# A minibinder against an RNA 2',3'-cyclic phosphodiesterase

The starting design was a helical minibinder of 83 residues, set against an RNA 2',3'-cyclic phosphodiesterase from Sulfurimonas. All structures and effects on binding described here were computed, and none was measured.

Target sequence: MKPLFLALKAKLNDYEKIQSDFSKLIKGKWVPGDNLHITINYFGDKFTLEELLEKLPSLITPVPELQLSGLGYFEKNKILYIKSEVKGLTSLSEAISNEFSLPQTKEFIPHVTLMRIKSITDIKGFKEMIDNYKDEELGSVATTPELMQSEIRHPGGAVYTSLQSF

Starting binder: NELEEILKKVIKLLKKVFSSKKFLKKYKGEKIKVYDEFLKEFKKALGKKYDDEYLDELAEDIYEYLMDNMDFEIFLAYIKELK

In silico complex, binder last:
Amino acid sequence: MKPLFLALKAKLNDYEKIQSDFSKLIKGKWVPGDNLHITINYFGDKFTLEELLEKLPSLITPVPELQLSGLGYFEKNKILYIKSEVKGLTSLSEAISNEFSLPQTKEFIPHVTLMRIKSITDIKGFKEMIDNYKDEELGSVATTPELMQSEIRHPGGAVYTSLQSF
Amino acid sequence: NELEEILKKVIKLLKKVFSSKKFLKKYKGEKIKVYDEFLKEFKKALGKKYDDEYLDELAEDIYEYLMDNMDFEIFLAYIKELK
């Protein structure tokens, strides 16, 4: 199975600095720099590329430049992430989810996952480091959505291939 | 191939575990760490066939592949539809 998702590619100003700042505070796998993105919609395996391309071009509107500023932490899933401006992404994501009858959360929170955390070795230091990044501009997001395909590799994890740019 | 067969087995396991009332009560109670629960069930299912270090690396790759592109609650909705 090779699930499909719609995404905006992300590029960070200094990903190595972020990794260094957290290196003694948390353990886990960092998302490779080339894989950094904001997910707009997840289609899974339910739709073929052909089925998606019938409707997606008419639903996708121009995406404004989005700034990546500040860090956050999804506690239940143990995910370190970069916060993103919303600027119409909620409306875009909802329109696509409605068209394809996709599940939706109550709140769409655009973000760039940086690390899936296995353990936090210094919880106080971790929280302080996240706070040190508040209001800091960390990178940028592409304005051209891409339909991505995910493949599993072992070793290596998820590998993304762009099938269509909008 | 072997990775595809393992993935099919893991998907069936995740459907059973993450859709159960037992798991969902723990998740709502905010005492559960999703990856830790996945890893525990993953090793329980595969631990007799593979060594522990291999399972650690494989679990990371499978979890990333299945869950990195969506919110966990979205994943729970989709897991009911996976084969």
């Amino acid at each position: 199975m090779k699930p499909l998702f719609l995404a905006l590619k992300a590029k960070l100003n200094d990903y190595e600095k972020i990794q260094s700042d957290f290196s003694k505070l948390i353990k886990g796998k960092w998302v490779p720099g080339d894989n950094l993105h904001i997910t707009i919609n997840y289609f899974g395996d339910k739709f073929t590329l052909e089925e998606l391309l019938e409707k997606l071009p008419s639903l996708i509107t121009p995406v404004p430049e989005l700034q990546l500023s500040g860090l956050g932490y999804f506690e239940k899933n143990k995910i370190l992430y970069i916060k993103s401006e919303v600027k119409g992404l909620t409306s875009l994501s909802e329109a696509i989810s409605n068209e394809f009858s996709l599940p939706q959360t109550k709140e769409f929170i655009p973000h760039v996952t940086l690390m899936r955390i296995k353990s936090i070795t210094d919880i106080k230091g971790f929280k302080e480091m996240i706070d040190n990044y508040k209001d800091e501009e960390l990178g940028s997001v592409a304005t051209t959505p891409e339909l991505m395909q995910s493949e599993i590799r072992h070793p290596g994890g998820a590998v993304y291939t762009s099938l269509q740019s909008f | 191939n072997e990775l595809e067969e393992i993935l099919k087995k893991v998907i069936k396991l995740l459907k059973k575990v993450f859709s159960s009332k037992k798991f969902l009560k723990k998740y709502k109670g905010e005492k559960i760490k999703v990856y830790d629960e996945f890893l525990k069930e993953f090793k329980k299912a595969l631990g007799k066939k593979y060594d522990d270090e291999y399972l650690d690396e494989l679990a990371e790759d499978i979890y990333e592949y299945l869950m990195d592109n969506m919110d966990f609650e979205i994943f729970l909705a989709y897991i009911k539809e996976l084969k």

The binder's fourth helix lay along the target's strand and loop from Ser150 to Ala158, with its acidic side chains reaching target Lys29, Arg116 and Lys118. The following binder loop rested on target Phe5 and Tyr42, and the fifth helix covered target Tyr42 and Pro103 to Thr105. At one edge, the binder also met target Lys76 and Lys78.

Each variant carried replacements in the binder and was compared with the incumbent, the best design up to that point.

## Glutamate 30 to tyrosine and glutamate 57 to valine

Judged against the incumbent, glutamate 30 to tyrosine with glutamate 57 to valine conferred greatly diminished predicted binding. Glu30, in a loop, had only grazed target Lys76, and Glu57, in the fourth helix, had grazed target His154. The variant could not be placed with confidence. Losing two acids may have weakened attraction to this basic surface, but such light contacts hardly explained the loss.

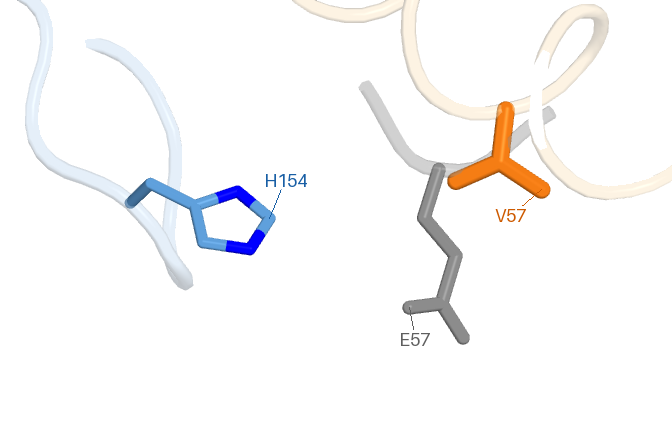
Glutamate 57 to valine near target His154, with the old side chain gray, the new one orange and the target's residues blue. Only one of the repeated predictions is pictured each time, with dashes for its possible hydrogen bonds; a bond that most other predictions lack is treated as absent in the text.

## Isoleucine 11 to lysine and lysine 28 to aspartate

With isoleucine 11 to lysine and lysine 28 to aspartate, the binder was expected to bind more tightly. Position 11, in the first helix, gave up a faint contact with target Met1, while position 28, in the second, gained one with target Lys76. Elsewhere, binder Lys33 formed a salt bridge with target Glu75, and binder Tyr65 lost a hydrogen bond to the backbone of target Met1. An acid plausibly suited the neighborhood of a lysine, although neither replacement was tested alone. Both were carried forward.

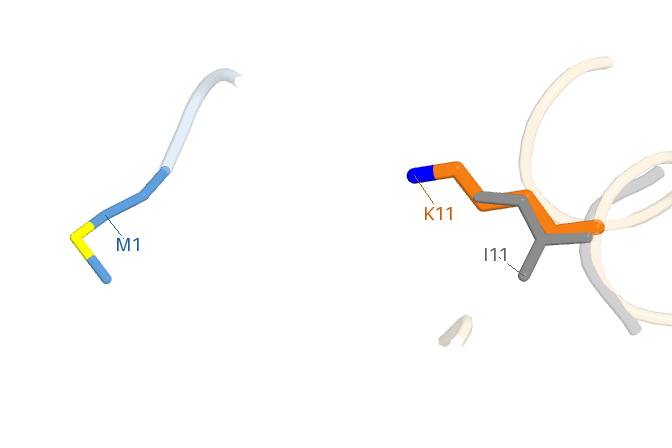
Isoleucine 11 to lysine, shown with target Met1.

## Glutamate 64 to aspartate and aspartate 68 to glycine

Relative to the incumbent, glutamate 64 to aspartate with aspartate 68 to glycine seemed to favor complex formation in the prediction. In the fourth helix, the shorter Asp64 kept a hydrogen bond to the backbone of target Ala158 but lost the salt bridge to target Lys29. Gly68 exchanged a salt bridge with target Arg116 for a backbone hydrogen bond to target Tyr160. Smaller residues may have let the helix end settle closer, outweighing the lost ion pairs. Both replacements were kept.

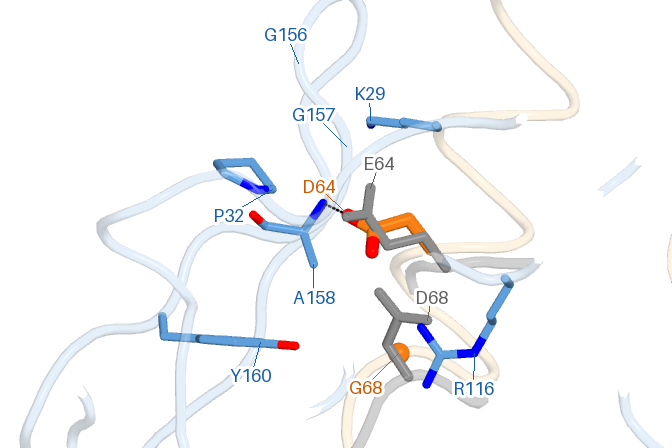
Glutamate 64 to aspartate and aspartate 68 to glycine, with target Lys29, Arg116, Ala158 and Tyr160.

## Tyrosine 78 to glutamine

When tyrosine 78 to glutamine was applied, contact with the target was predicted to weaken. Tyr78, in the fifth helix, had packed against target Tyr42, whereas the glutamine lay against target Pro103. A flexible amide was probably a poor substitute for a broad ring beside an aromatic partner. The tyrosine stayed.

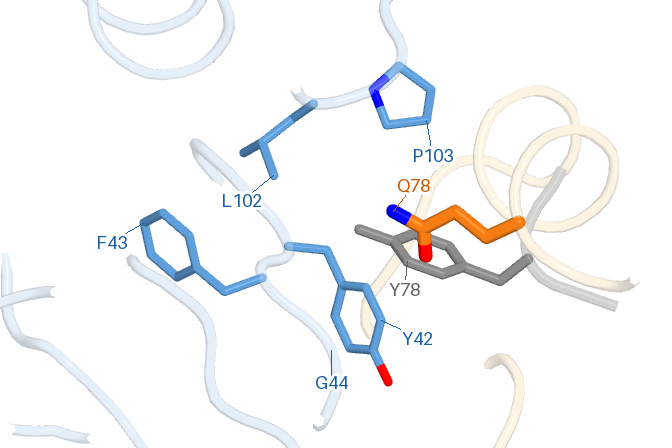
Tyrosine 78 to glutamine, with target Tyr42, Phe43 and Pro103.

## Methionine 67 to glutamate and methionine 70 to isoleucine

In this binder, methionine 67 to glutamate with methionine 70 to isoleucine sharply reduced predicted binding. Met67, in the fourth helix, had hydrogen-bonded through its backbone to target Arg116, and Met70, in the next loop, had rested on target Tyr42. No reliable pose emerged for the variant. A new charge or a branched side chain might have disturbed this turn, but the cause remained unresolved.

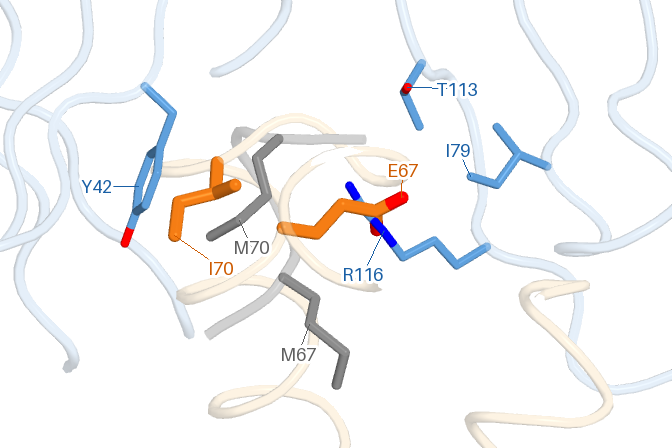
Methionine 67 to glutamate and methionine 70 to isoleucine, laid onto the earlier design's pose near target Tyr42 and Arg116.

## Tyrosine 65 to phenylalanine

For tyrosine 65 to phenylalanine, the predicted result was a large regression from the incumbent. The ring, in the fourth helix, still packed against target Pro3, Ser150, Glu151 and Ile152, and now reached Met1 too. Only the hydroxyl had been removed, which suggested that it mattered, though the contacts did not show why.

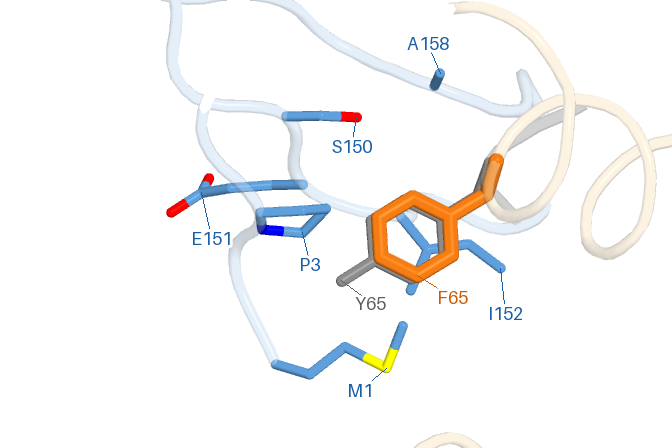
Tyrosine 65 to phenylalanine, with target Met1, Pro3 and Ser150 to Ile152.

## Lysine 33 to aspartate and asparagine 69 to proline

Judged against the incumbent, lysine 33 to aspartate with asparagine 69 to proline conferred improved predicted binding. Lys33, in a loop, had brushed target Lys78, and the aspartate turned this meeting of like charges into a salt bridge. Pro69 preserved the asparagine's packing on target Phe5 and Tyr42 and its backbone hydrogen bond to target Thr39. Binder Gly68 gained a backbone hydrogen bond to target His37. Charge matching, a stiffer loop or both could have contributed, and the pair was carried forward.

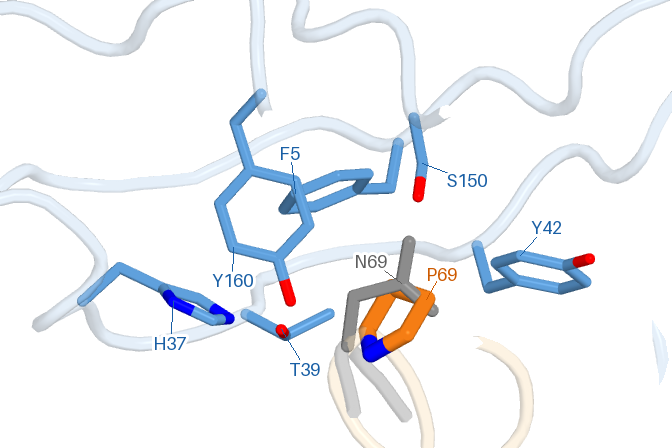
Asparagine 69 to proline, with target Phe5, His37, Thr39 and Tyr42.

## Serine 19 to threonine

With serine 19 to threonine, the binder was expected to bind more tightly. Neither side chain at this first-helix position made lasting contact with the target. Elsewhere, binder Tyr27 gained a hydrogen bond to target Asn77, and binder Glu81 lost a salt bridge to target Lys46. The benefit was presumably indirect. Thr19 joined the incumbent.

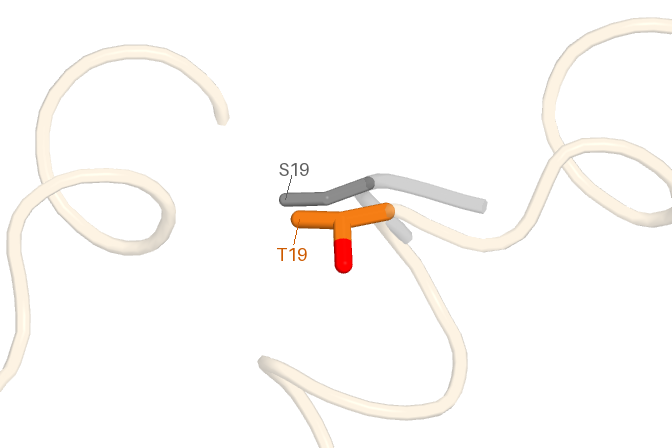
Serine 19 to threonine, with no target residue close enough to be drawn.

## Leucine 3 to isoleucine

Relative to the incumbent, leucine 3 to isoleucine seemed to leave predicted complex formation essentially unaffected. Both first-helix side chains packed on target Ile152, while the other contact shifted from target Arg153 to His154. Either hydrophobic shape apparently served, and the leucine was retained.

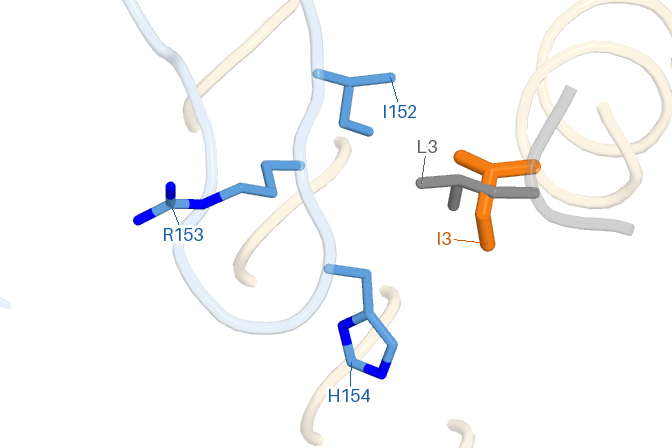
Leucine 3 to isoleucine, with target Ile152, Arg153 and His154.

## Glycine 68 to aspartate and glutamate 73 to aspartate

When glycine 68 to aspartate and glutamate 73 to aspartate were applied, contact with the target was predicted to weaken. Asp68 regained the salt bridge to target Arg116 and hydrogen-bonded to target Tyr160, but the backbone bond to target His37 disappeared, as did the bond from binder Asp64 to target Ala158. Position 73, in the fifth helix, merely shifted a glancing contact from target Lys76 to Thr105. The backbone interactions may have been worth more than the ion pair.

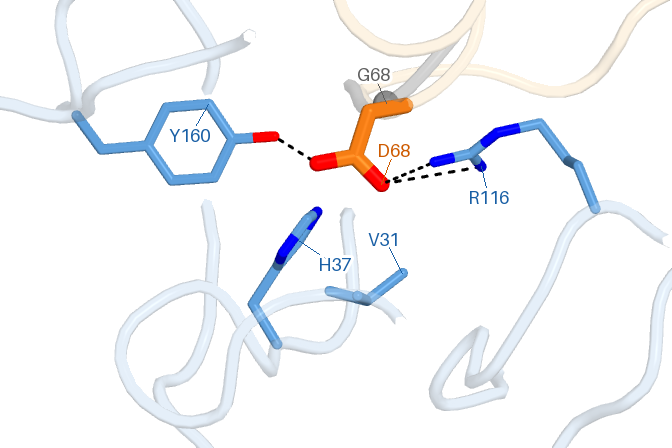
Glycine 68 to aspartate, with target His37, Arg116 and Tyr160.

## Tyrosine 65 to phenylalanine and tyrosine 78 to glutamine

In this binder, tyrosine 65 to phenylalanine with tyrosine 78 to glutamine reduced predicted binding. Phe65 kept the tyrosine's packing and added target Met1. Gln78 retained contact with target Tyr42 and Pro103, including a hydrogen bond to the Tyr42 backbone, but no longer reached target Phe43. Each replacement had been unfavorable in an earlier incumbent, and their penalties did not appear simply to add.

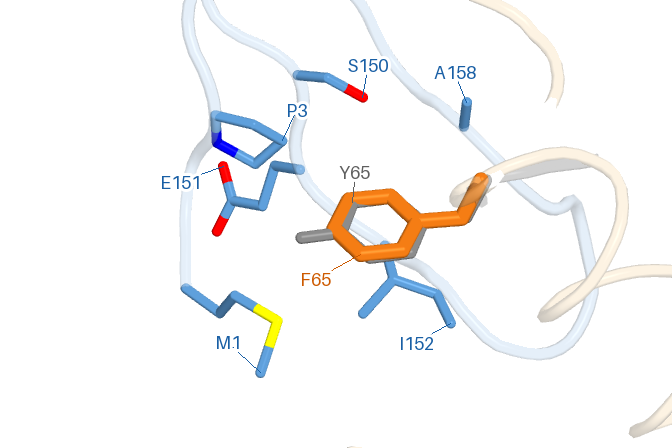
Tyrosine 65 to phenylalanine, with target Met1, Pro3 and Ile152.

## Methionine 70 to alanine and tyrosine 78 to glutamine

For methionine 70 to alanine with tyrosine 78 to glutamine, the prediction was a regression from the incumbent. Ala70 still touched target Tyr42, while Gln78 again lost target Phe43. Binder Ile74 shifted from target Pro103 toward Tyr42. Two smaller side chains probably covered this aromatic patch less well, although the alanine's share was unknown.

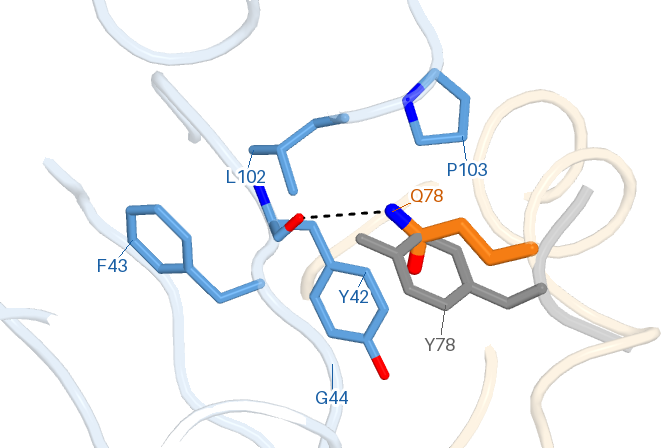
Tyrosine 78 to glutamine, with target Tyr42, Phe43 and Pro103.

## Tyrosine 78 to glutamine

Judged against the incumbent, tyrosine 78 to glutamine, now alone in the updated design, conferred greatly diminished predicted binding. The glutamine touched target Tyr42 and Pro103 but lost both the packing on Phe43 and the hydrogen bond to the Tyr42 backbone. That bond had survived in the two paired variants, perhaps explaining their milder losses. The result supported a need for the large ring here.

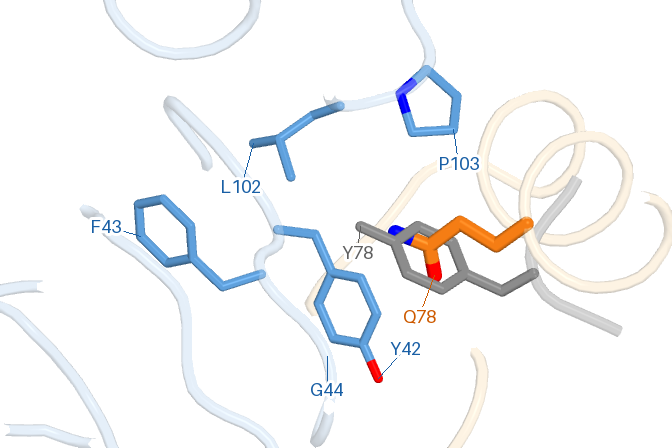
Tyrosine 78 to glutamine, beside target Tyr42 to Gly44, Leu102 and Pro103.

## Tyrosine 35 to phenylalanine and tyrosine 65 to phenylalanine

With tyrosine 35 to phenylalanine and tyrosine 65 to phenylalanine, the binder was expected to bind less tightly. Position 35, in the third helix, lost its contact with target Lys118, while Phe65 packed as in earlier variants. Binder Asp64 also lost a salt bridge to target Lys29, which it made in this incumbent. Since Phe65 had been unfavorable alone, the loss could not be assigned to Phe35.

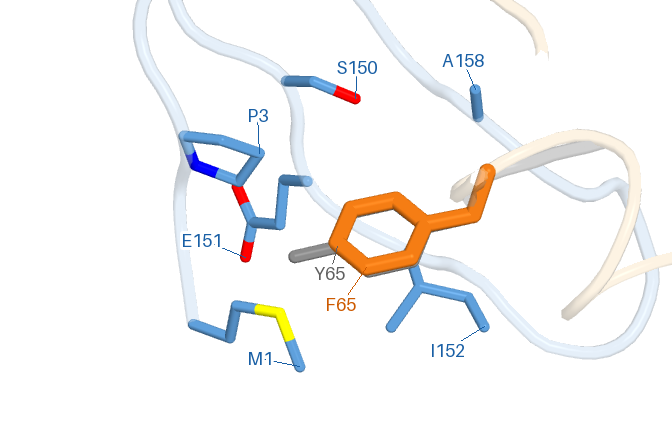
Tyrosine 65 to phenylalanine, with target Pro3, Glu151 and Ile152.

## Glutamate 30 to lysine and tyrosine 65 to leucine

Relative to the incumbent, glutamate 30 to lysine with tyrosine 65 to leucine seemed strongly to disfavor complex formation in the prediction. Glu30 had packed against target Lys76, which Lys30 only skimmed, as might be expected of like charges. Leu65 kept the tyrosine's packing partners and added a backbone hydrogen bond to target Ser150. Touching the same residues did not guarantee an equivalent fit, and either replacement could have been responsible.

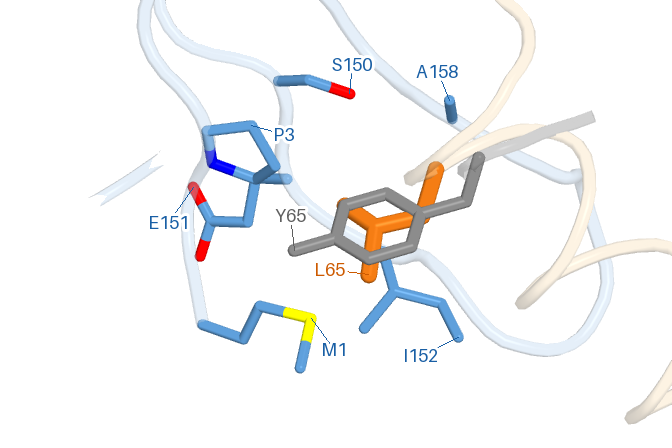
Tyrosine 65 to leucine, with target Pro3 and Ser150 to Ile152.

## Aspartate 33 to lysine and isoleucine 62 to leucine

When aspartate 33 to lysine and isoleucine 62 to leucine were applied, contact with the target was predicted to weaken. Lys33 traded the salt bridge with target Lys78 for one with target Glu75, and lay against target Lys76 and Lys78. Leu62, in the fourth helix, packed on target Ile152 as the isoleucine had. A positive charge between two lysines was a plausible cost, though the leucine could not be excluded.

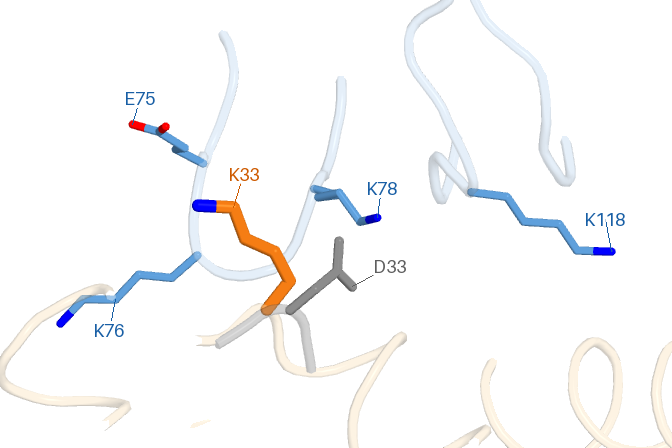
Aspartate 33 to lysine, with target Glu75, Lys76 and Lys78.

## Tyrosine 35 to glutamate and glycine 68 to threonine

In this binder, tyrosine 35 to glutamate with glycine 68 to threonine sharply reduced predicted binding. Position 35 left target Lys118 for a salt bridge with target Arg116. Thr68 also bonded to that arginine, in place of the glycine's backbone bond to target His37. As with Asp68, a side chain here may have obstructed close backbone approach, and new bonds to the arginine did not rescue the variant.

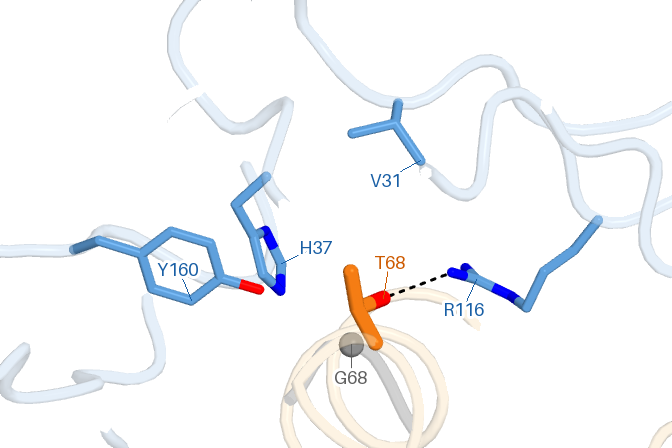
Glycine 68 to threonine, with target His37, Arg116 and Tyr160.

## Aspartate 61 to glutamine and aspartate 64 to serine

For aspartate 61 to glutamine with aspartate 64 to serine, the prediction was a large regression from the incumbent. In the fourth helix, Gln61 kept a hydrogen bond to target His154 but lost the salt bridge to target Lys29 and the bonds to the backbone of target Gly156 and Gly157. Ser64 lost salt bridges to target Lys29 and Arg116 and the backbone bond to target Ala158. Neutral side chains apparently could not sustain a network built on two short carboxylates.

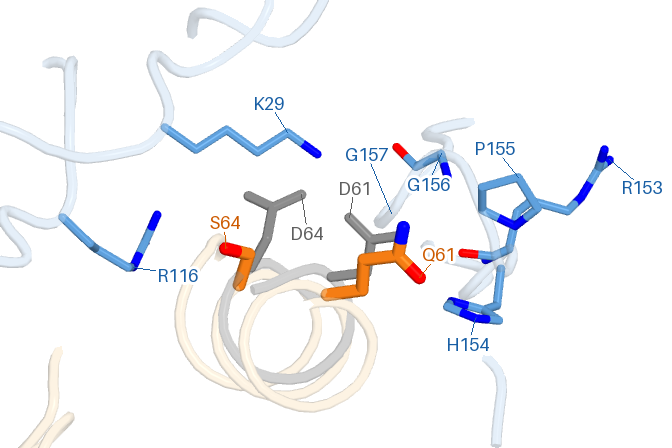
Aspartate 61 to glutamine and aspartate 64 to serine, with target Lys29, Arg116, His154, Gly156 and Gly157.

## The resulting design and the target's preferences

The best design was the incumbent established by serine 19 to threonine. It carried Lys11, Thr19, Asp28, Asp33, Asp64, Gly68 and Pro69, had a confidently modelled interface, and was predicted to bind far better than the starting design.

Final binder: NELEEILKKVKKLLKKVFTSKKFLKKYDGEKIDVYDEFLKEFKKALGKKYDDEYLDELAEDIYDYLMGPMDFEIFLAYIKELK

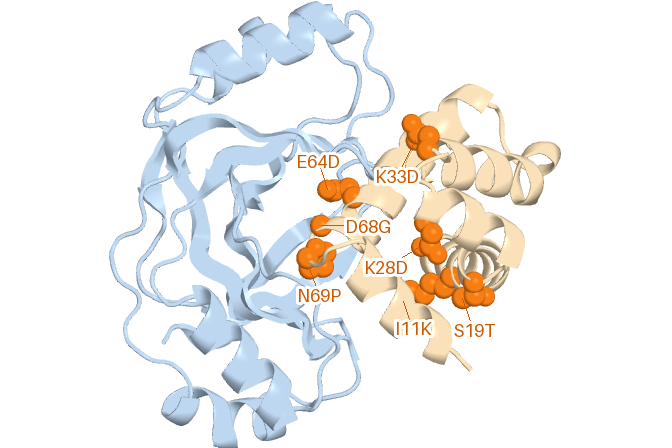
The final complex, with the target pale blue, the binder pale orange and the side chains that differ from the start as orange spheres.

The predictions favored tyrosine at binder positions 65 and 78, the former against target Pro3 and Ser150 to Ile152, the latter against target Tyr42, Phe43 and Pro103. Single replacements supported both choices. Hydrophobic residues covered target Ile152, with leucine or isoleucine serving equally at binder position 3.

The remaining preferences rested on paired replacements and were less certain. The predictions favored aspartates at binder positions 61 and 64, facing target Lys29, Arg116 and the backbone from Gly156 to Ala158, and acids at binder positions 30 and 33, facing target Lys76 and Lys78. They also favored binder Gly68, Pro69 and Met70, a compact turn against target Phe5, His37, Thr39 and Tyr42.

The changes to avoid, by these predictions, were replacing either central tyrosine, neutralizing the paired aspartates, setting lysines against the target's lysines, and adding a side chain at binder position 68, even one that offered a salt bridge.